# Fitting a minibinder to an Enterococcus PTS EIIB protein

A glycine, the one amino acid without a side chain, sits beside two leucines in the binding site of this target, a PTS EIIB type-3 domain-containing protein from Enterococcus. The rest of the site mixes hydrophobic and polar residues, including several lysines and an arginine. A 76-residue minibinder faces it with its second and third helices. Nothing here is measured; every structure and outcome is computed.

Target sequence: MENSQNTNVEQVSTDTKVLIFDLSGSFMSDKGLLQTQILNSKLQSLMNKSGKKVIVDTYESSQINKYGEQADVILLTPSFSFAQKDIEKQFPKIPVIEISKRDYGLLNIENIYQEILNVVK

Starting binder: MREEVRRLIKEALRKYREARRIAKRKGDEDALEVLRLQLINIKQAIKAYKAGMYRLAKEFLEQVIEVLDWLLDELN

The predicted pose of the binder on its target:
Amino acid sequence: MENSQNTNVEQVSTDTKVLIFDLSGSFMSDKGLLQTQILNSKLQSLMNKSGKKVIVDTYESSQINKYGEQADVILLTPSFSFAQKDIEKQFPKIPVIEISKRDYGLLNIENIYQEILNVVK
Amino acid sequence: MREEVRRLIKEALRKYREARRIAKRKGDEDALEVLRLQLINIKQAIKAYKAGMYRLAKEFLEQVIEVLDWLLDELN
């Protein structure tokens, strides 16, 4: 596997990449990062249990330029949702989903899971 | 603003205790996990309040109360 990572990005291309971006540097970022990490883990677990070949990862908002293009779906936490239109302009072929405050606060991963399925092939 | 934050703390704790009671009665582990996070947020708001950071505490508590209201709606 290590050899494939040096030159072989396309060997993981069958997995759908869902990338969550959370606002960095805010007062709520530490609390949101913890909750976002829990949401990531629960969503990943649901993808695995459902037999979906999906990788869920979380990044800070400052990393959108570096990692955003790698996504098959971009998820925005409520604190970063203000950037949705700009992100859609930057990555016009990548679906962007805003996680609602209710789903984020209640860790309602089932609804988020369905929203992702609606926009992936 | 100090009195407003004090009222919000009392409201958040009341709603937290009510939601916790219902979630425990129903064995709703998902709700209990959300409540654990909200208690952490309430404690941080109290810490901010004691430090005189009333706007910060208010913002925390309003978000907590909103989540607790949504949770209570689902539990009832």

Every replacement is in the binder. Each mutant is made from, and compared with, the baseline, meaning the best design up to that point.

## 1. Trp70→Gln

Is Trp70→Gln predicted to strengthen binding? No, predicted binding gets far weaker, and the baseline stands. Trp70, on helix 3, lies against the target's Lys101, Arg102 and Leu106. The mutant cannot be placed reliably on the target. A small, polar glutamine is probably a poor substitute for a broad ring that can cover both the leucine and the carbon stems of the charged residues.

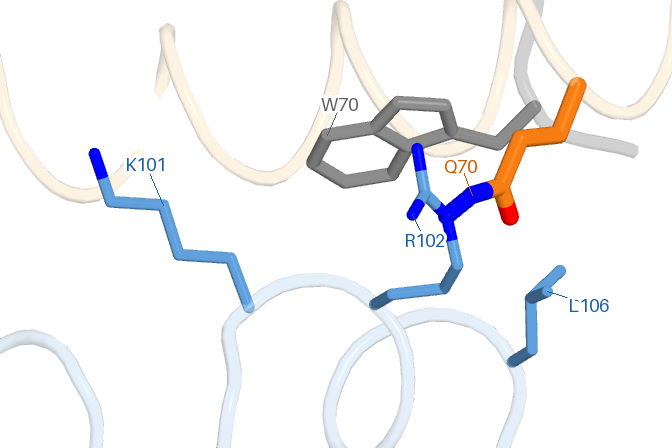
Trp70→Gln beside target Lys101, Arg102 and Leu106, with the old side chain gray, the new one orange and target residues blue. In every panel, a dashed line is a polar contact in that particular model; the text follows the consensus of the predictions, so the two can differ.

## 2. Leu71→Met and Asp73→Tyr

Is the mutant with Leu71→Met and Asp73→Tyr expected to bind less tightly than the baseline? Yes, its computed binding is weaker, so it is dropped. On helix 3, Leu71 rests against target Leu106, while Asp73 has no consistent partner. Disturbing the leucine pair may be the cost, but the mutant's position is uncertain and either replacement could be responsible.

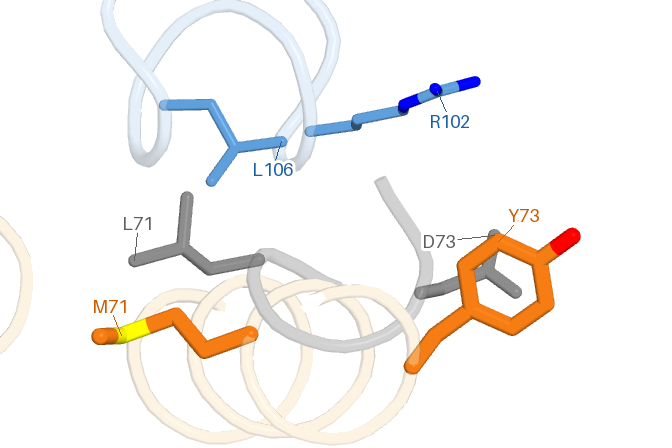
Leu71→Met and Asp73→Tyr with target Arg102 and Leu106.

## 3. Gln63→Val and Trp70→Gln

How do Gln63→Val and Trp70→Gln alter the modelled interaction? They diminish it, and neither is kept. Gln63, on helix 3, has no lasting contact, so the likely cause is again the loss of the ring against target Lys101, Arg102 and Leu106. The drop is smaller than with Trp70→Gln alone, which hints that valine helps, though no dependable structure shows how.

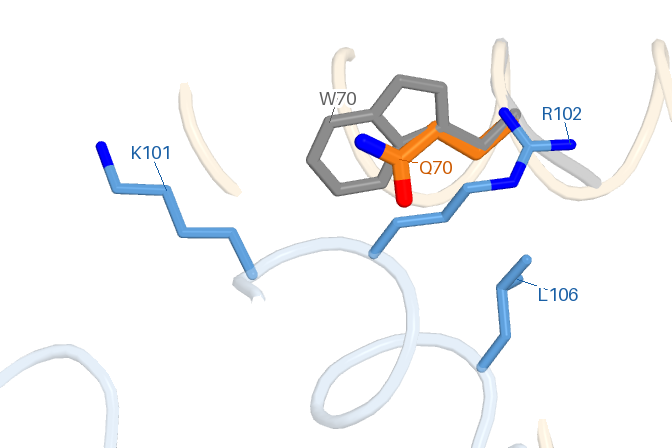
Trp70→Gln overlaid on the baseline's pose, with target Lys101, Arg102 and Leu106.

## 4. Gln44→Lys

Is Gln44→Lys better, worse or the same for predicted binding? About the same, so the baseline is unchanged. Gln44, on helix 2, leans on target Lys31, whereas lysine only grazes that residue and target Asp30. The binder's Phe60 also loses its contact with target Lys31. Any attraction to the aspartate may be offset by the lost packing.

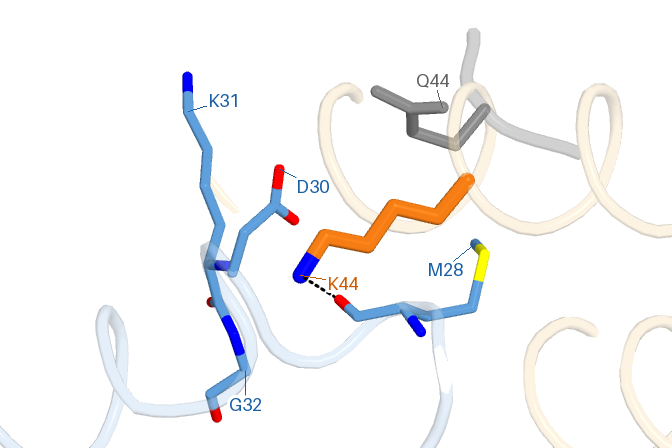
Gln44→Lys with target Met28, Asp30, Lys31 and Gly32.

## 5. Leu37→Phe and Leu71→Glu

Do Leu37→Phe and Leu71→Glu strengthen computed binding? No, they weaken it, and both leucines stay. Leu37, on helix 2, nestles against target Leu34, Gln35 and Ile38, while Leu71 meets target Leu106. Phenylalanine may crowd the first patch, and glutamate would put a charge beside the second. With no clear placement for the mutant, both explanations remain inferences.

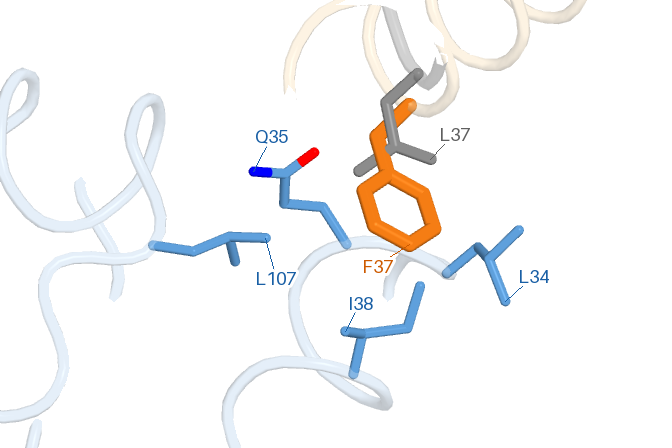
Leu37→Phe with target Leu34, Gln35, Ile38 and Leu107.

## 6. Ile40→Gln

Is the Ile40→Gln mutant predicted to bind less tightly than the baseline? Yes, and it is set aside. Ile40, on helix 2, has no stable contact with the target, and the mutant's pose is unresolved, so contacts do not explain the loss. Isoleucine may support the binder's own packing in a way that a polar amide cannot.

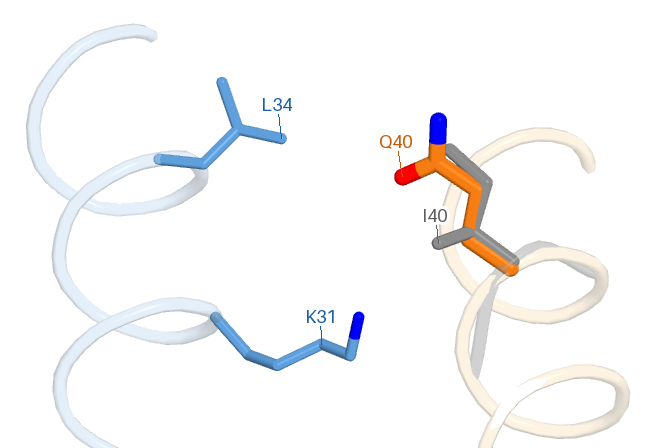
Ile40→Gln overlaid on the baseline's pose, with target Lys31 and Leu34.

## 7. Asp30→Asn

What does Asp30→Asn do to the predicted interaction? It enhances it, and this mutant becomes the baseline. The binder's Asp30, on helix 2, only brushes target Lys42, whereas asparagine forms a hydrogen bond to the backbone of target Leu106. The two side chains are nearly the same size, but an amide can donate a hydrogen bond and a carboxylate cannot, which plausibly accounts for the gain.

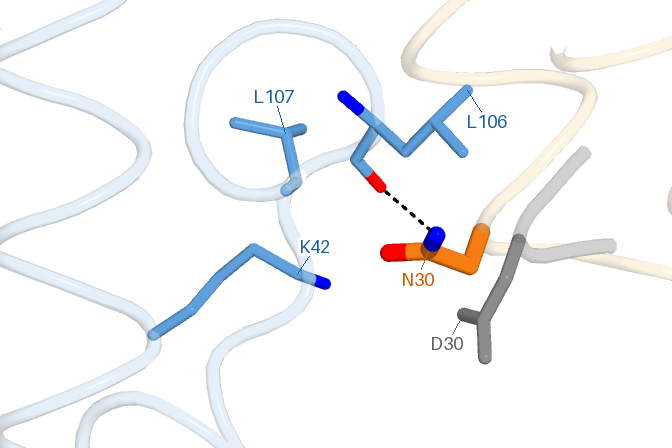
Binder Asp30→Asn with target Lys42, Leu106 and Leu107.

## 8. Glu33→Trp

Does Glu33→Trp leave modelled binding better, worse or the same? Roughly the same, and it is not adopted. Glu33, on helix 2, forms a salt bridge with target Lys42 and rests on target Leu107. Tryptophan instead lies against target Ile38 and Lys42, apparently trading a charge pair for packing of similar worth.

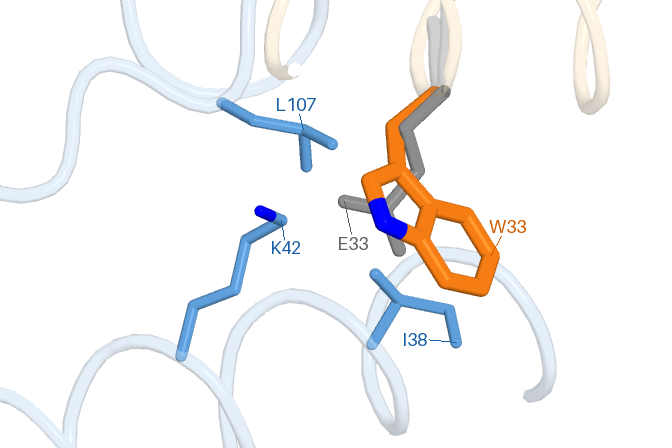
Glu33→Trp with target Ile38, Lys42 and Leu107.

## 9. Gln44→Lys

With Asn30 in the binder, is Gln44→Lys expected to strengthen binding? Yes, predicted binding improves, and Lys44 joins the baseline. In this background Gln44 has no regular contact, while lysine lightly touches target Asp30 and Lys31. The same replacement is neutral in mutant 4, where glutamine has packing to give up. Here the positive charge may approach the aspartate at less cost, although such faint contacts make that explanation tentative.

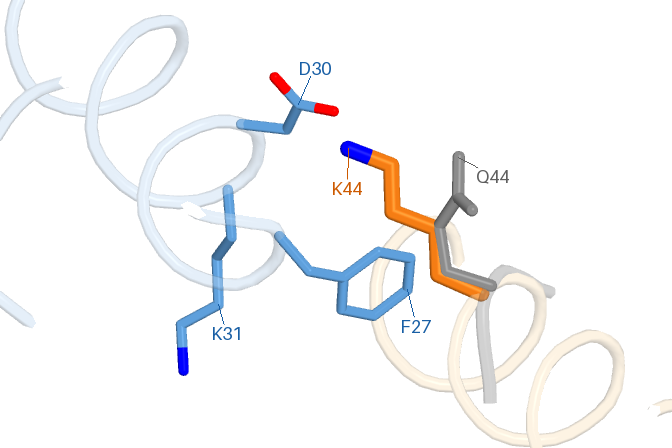
Gln44→Lys with target Phe27, Asp30 and Lys31.

## 10. Asn30→Phe and Trp70→Ala

Is computed binding weaker with Asn30→Phe and Trp70→Ala? Yes, far weaker, and the pair is discarded. Phenylalanine's side chain cannot make the hydrogen bond to the target's Leu106 backbone, and alanine is too small to span target Lys101, Arg102 and Leu106. No trustworthy pose emerges, and the loss cannot be divided between the two replacements.

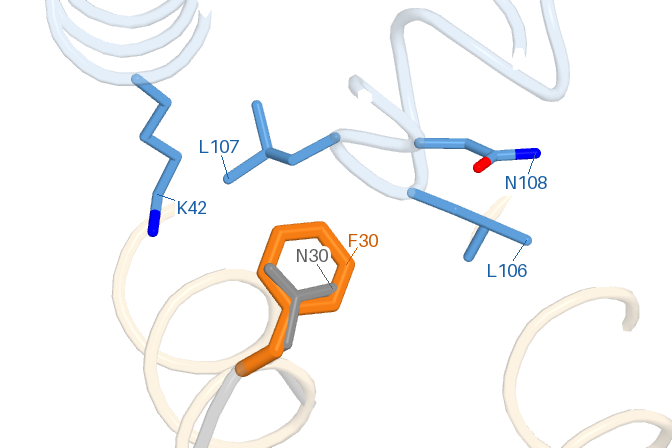
Asn30→Phe overlaid on the baseline's pose, with target Lys42, Leu106, Leu107 and Asn108.

## 11. Trp70→Phe

How does Trp70→Phe change the modelled interaction? The interaction is diminished, so tryptophan stays. Phenylalanine still meets target Lys101, Arg102 and Leu106, and the binder's Glu66 gains a salt bridge with target Lys101. An aromatic ring thus seems enough to preserve the arrangement, but tryptophan's larger surface probably covers the patch better.

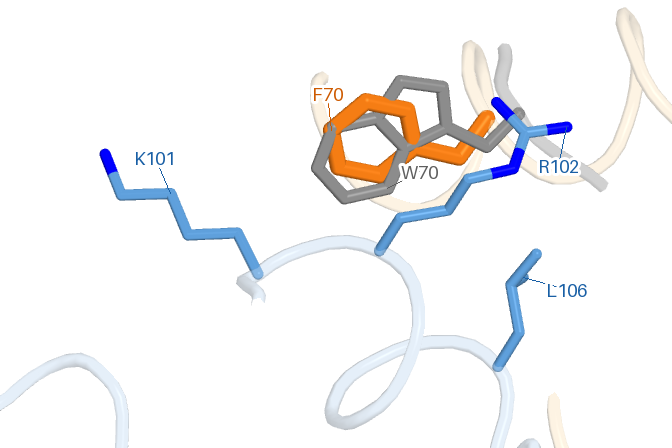
Trp70→Phe with target Lys101, Arg102 and Leu106.

## 12. Lys44→Thr and Glu74→Asp

Is predicted binding better, worse or the same with Lys44→Thr and Glu74→Asp? Worse, and the baseline holds. Threonine settles against target Lys31 but gives up the positive charge near target Asp30. On helix 3, aspartate keeps Glu74's salt bridge with target Arg102, yet the shorter side chain no longer rests on target Leu106. Either loss could matter.

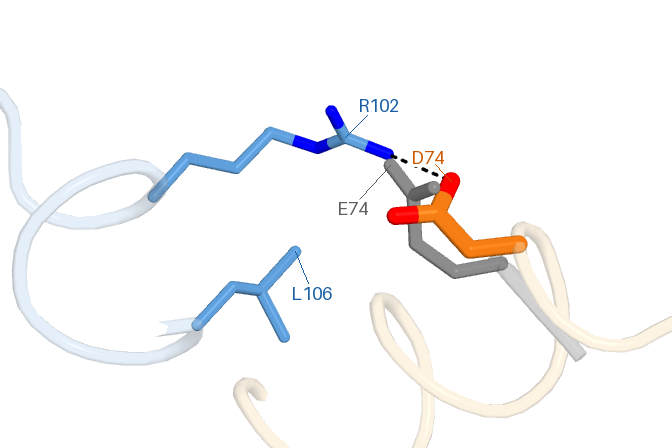
Glu74→Asp with target Arg102 and Leu106.

## 13. Gln38→Met

Does Gln38→Met strengthen modelled binding? No, it weakens it greatly, and glutamine is retained. Gln38, on helix 2, only skims target Gln35 and Gly105, and the mutant has no well-defined position. Such light contacts do not explain so large a loss, though the amide may have a polar role that methionine cannot fill.

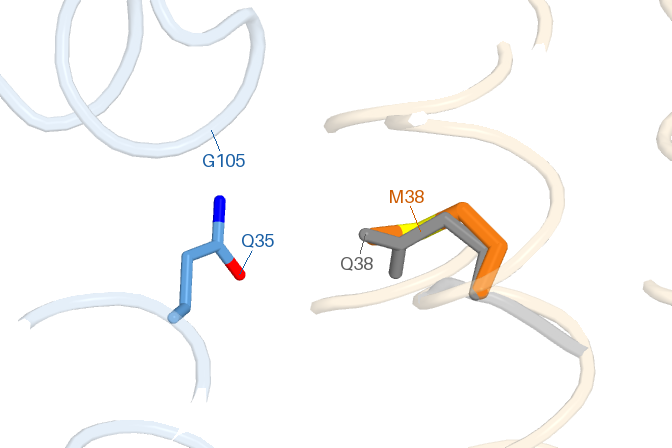
Gln38→Met overlaid on the baseline's pose, with target Gln35 and Gly105.

## 14. Glu33→Ile and Phe60→Ala

Is the mutant with Glu33→Ile and Phe60→Ala expected to bind less tightly than the baseline? No, it is predicted to bind more tightly, and both replacements carry forward. Isoleucine gives up the salt bridge with target Lys42 and just grazes target Ile38, Lys42 and Leu107. On helix 3, alanine loses Phe60's contacts with target Phe27 and Met28, while the binder's Ala48 now meets that same Phe27. Removing the bulky ring may let helix 2 settle closer, but neither replacement is tested alone, so the credit belongs to the pair.

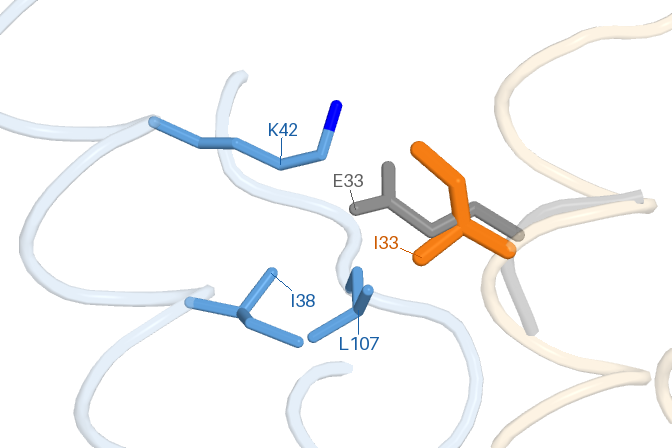
Glu33→Ile with target Ile38, Lys42 and Leu107.

## 15. Leu56→Phe and Trp70→Arg

What effect do Leu56→Phe and Trp70→Arg have on the computed interaction? They diminish it sharply, and neither is adopted. Leu56, on helix 3, sits against target Phe27, where a larger ring may not fit. Arginine would replace tryptophan's packing with a positive charge beside target Lys101 and Arg102. Repulsion is plausible, but the mutant's placement is too uncertain to confirm either cause.

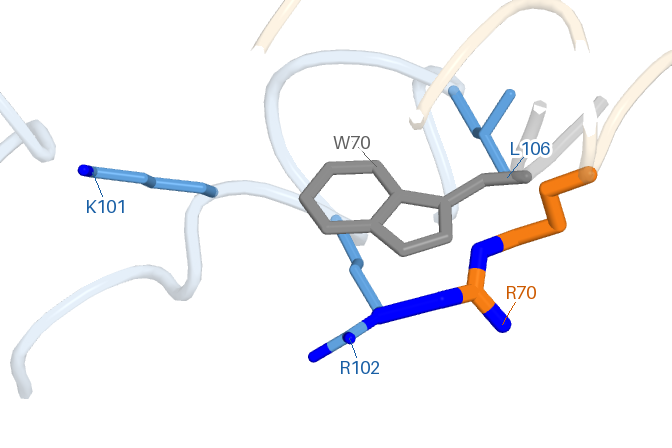
Trp70→Arg with target Lys101, Arg102 and Leu106.

## 16. Gln63→Met

Is the Gln63→Met mutant predicted to bind better, worse or the same? Much the same, so glutamine remains. Both side chains make only glancing contact with target Met28 from helix 3. This position seems too peripheral for methionine's hydrophobic surface to add much.

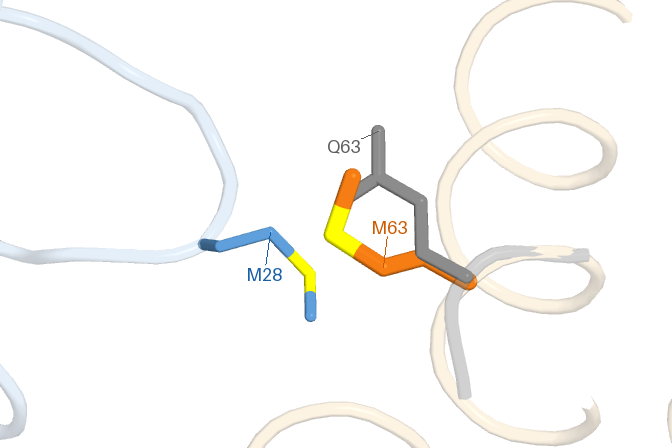
Gln63→Met with target Met28.

## 17. Lys50→Arg

Does Lys50→Arg strengthen predicted binding? No, it leaves it essentially unchanged, and the baseline stays. Neither side chain at this helix 2 position engages the target consistently. Exchanging one positive residue for another away from the interface would be expected to do little.

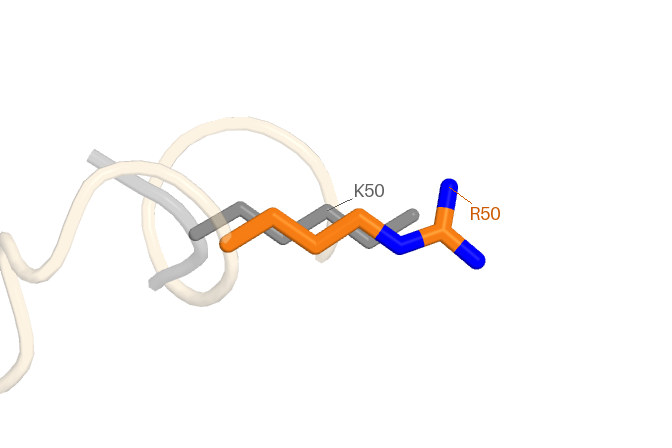
Lys50→Arg, with no target residue near enough to draw.

## 18. Val67→Tyr

Is the Val67→Tyr mutant modelled as binding less tightly than the baseline? Yes, by a wide margin, and valine is kept. Val67, on helix 3, presses against target Gly105, whose lack of a side chain allows a close approach to the backbone. The mutant finds no convincing pose, probably because tyrosine is too bulky for that space.

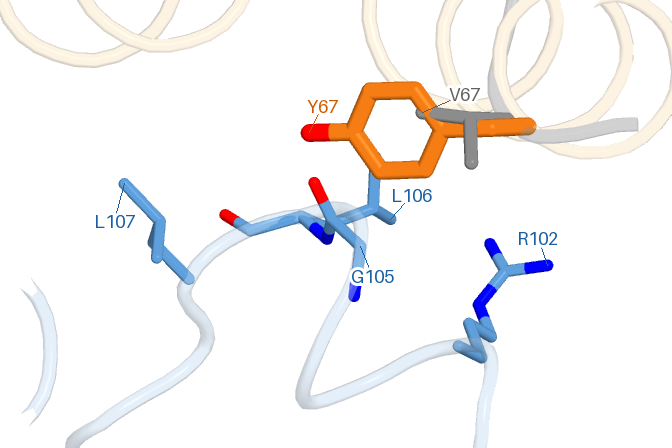
Val67→Tyr overlaid on the baseline's pose, with target Arg102, Gly105, Leu106 and Leu107.

## What does this target want from a binder?

The best design combines Asp30→Asn, Glu33→Ile, Gln44→Lys and Phe60→Ala. It is predicted to bind far better than the starting design, and its interface is modelled with confidence.

Final binder: MREEVRRLIKEALRKYREARRIAKRKGDENALIVLRLQLINIKKAIKAYKAGMYRLAKEALEQVIEVLDWLLDELN

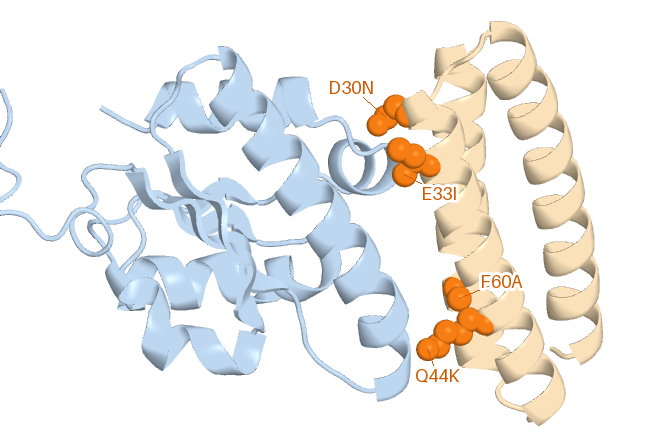
The final complex, with the target pale blue, the binder pale orange and side chains that differ from the start as orange spheres.

The predictions favor a binder that surrounds target Leu106. Helix 3 supplies a broad aromatic ring at Trp70, an aliphatic side chain at Leu71 and a compact Val67 against target Gly105. Binder Asp73 and Glu74 form salt bridges with target Arg102, and the longer glutamate also reaches the leucine. From helix 2, the amide of Asn30 bonds to that leucine's backbone, while Val34 rests on target Leu106 and Leu107.

Further along, the binder's Leu37 covers target Leu34, Gln35 and Ile38. In the final model, binder Lys44, Ala48 and Leu56 gather around target Phe27, and Lys44 forms a salt bridge with target Asp30. Binder Ile33 and Ala60 are favored as a pair.

The predictions argue against shrinking the binder's Trp70 or making it polar, adding bulk opposite the target's glycine, and putting methionine at binder position 38 or glutamine at 40. Those last two positions show that a side chain with little visible contact can still matter to predicted binding.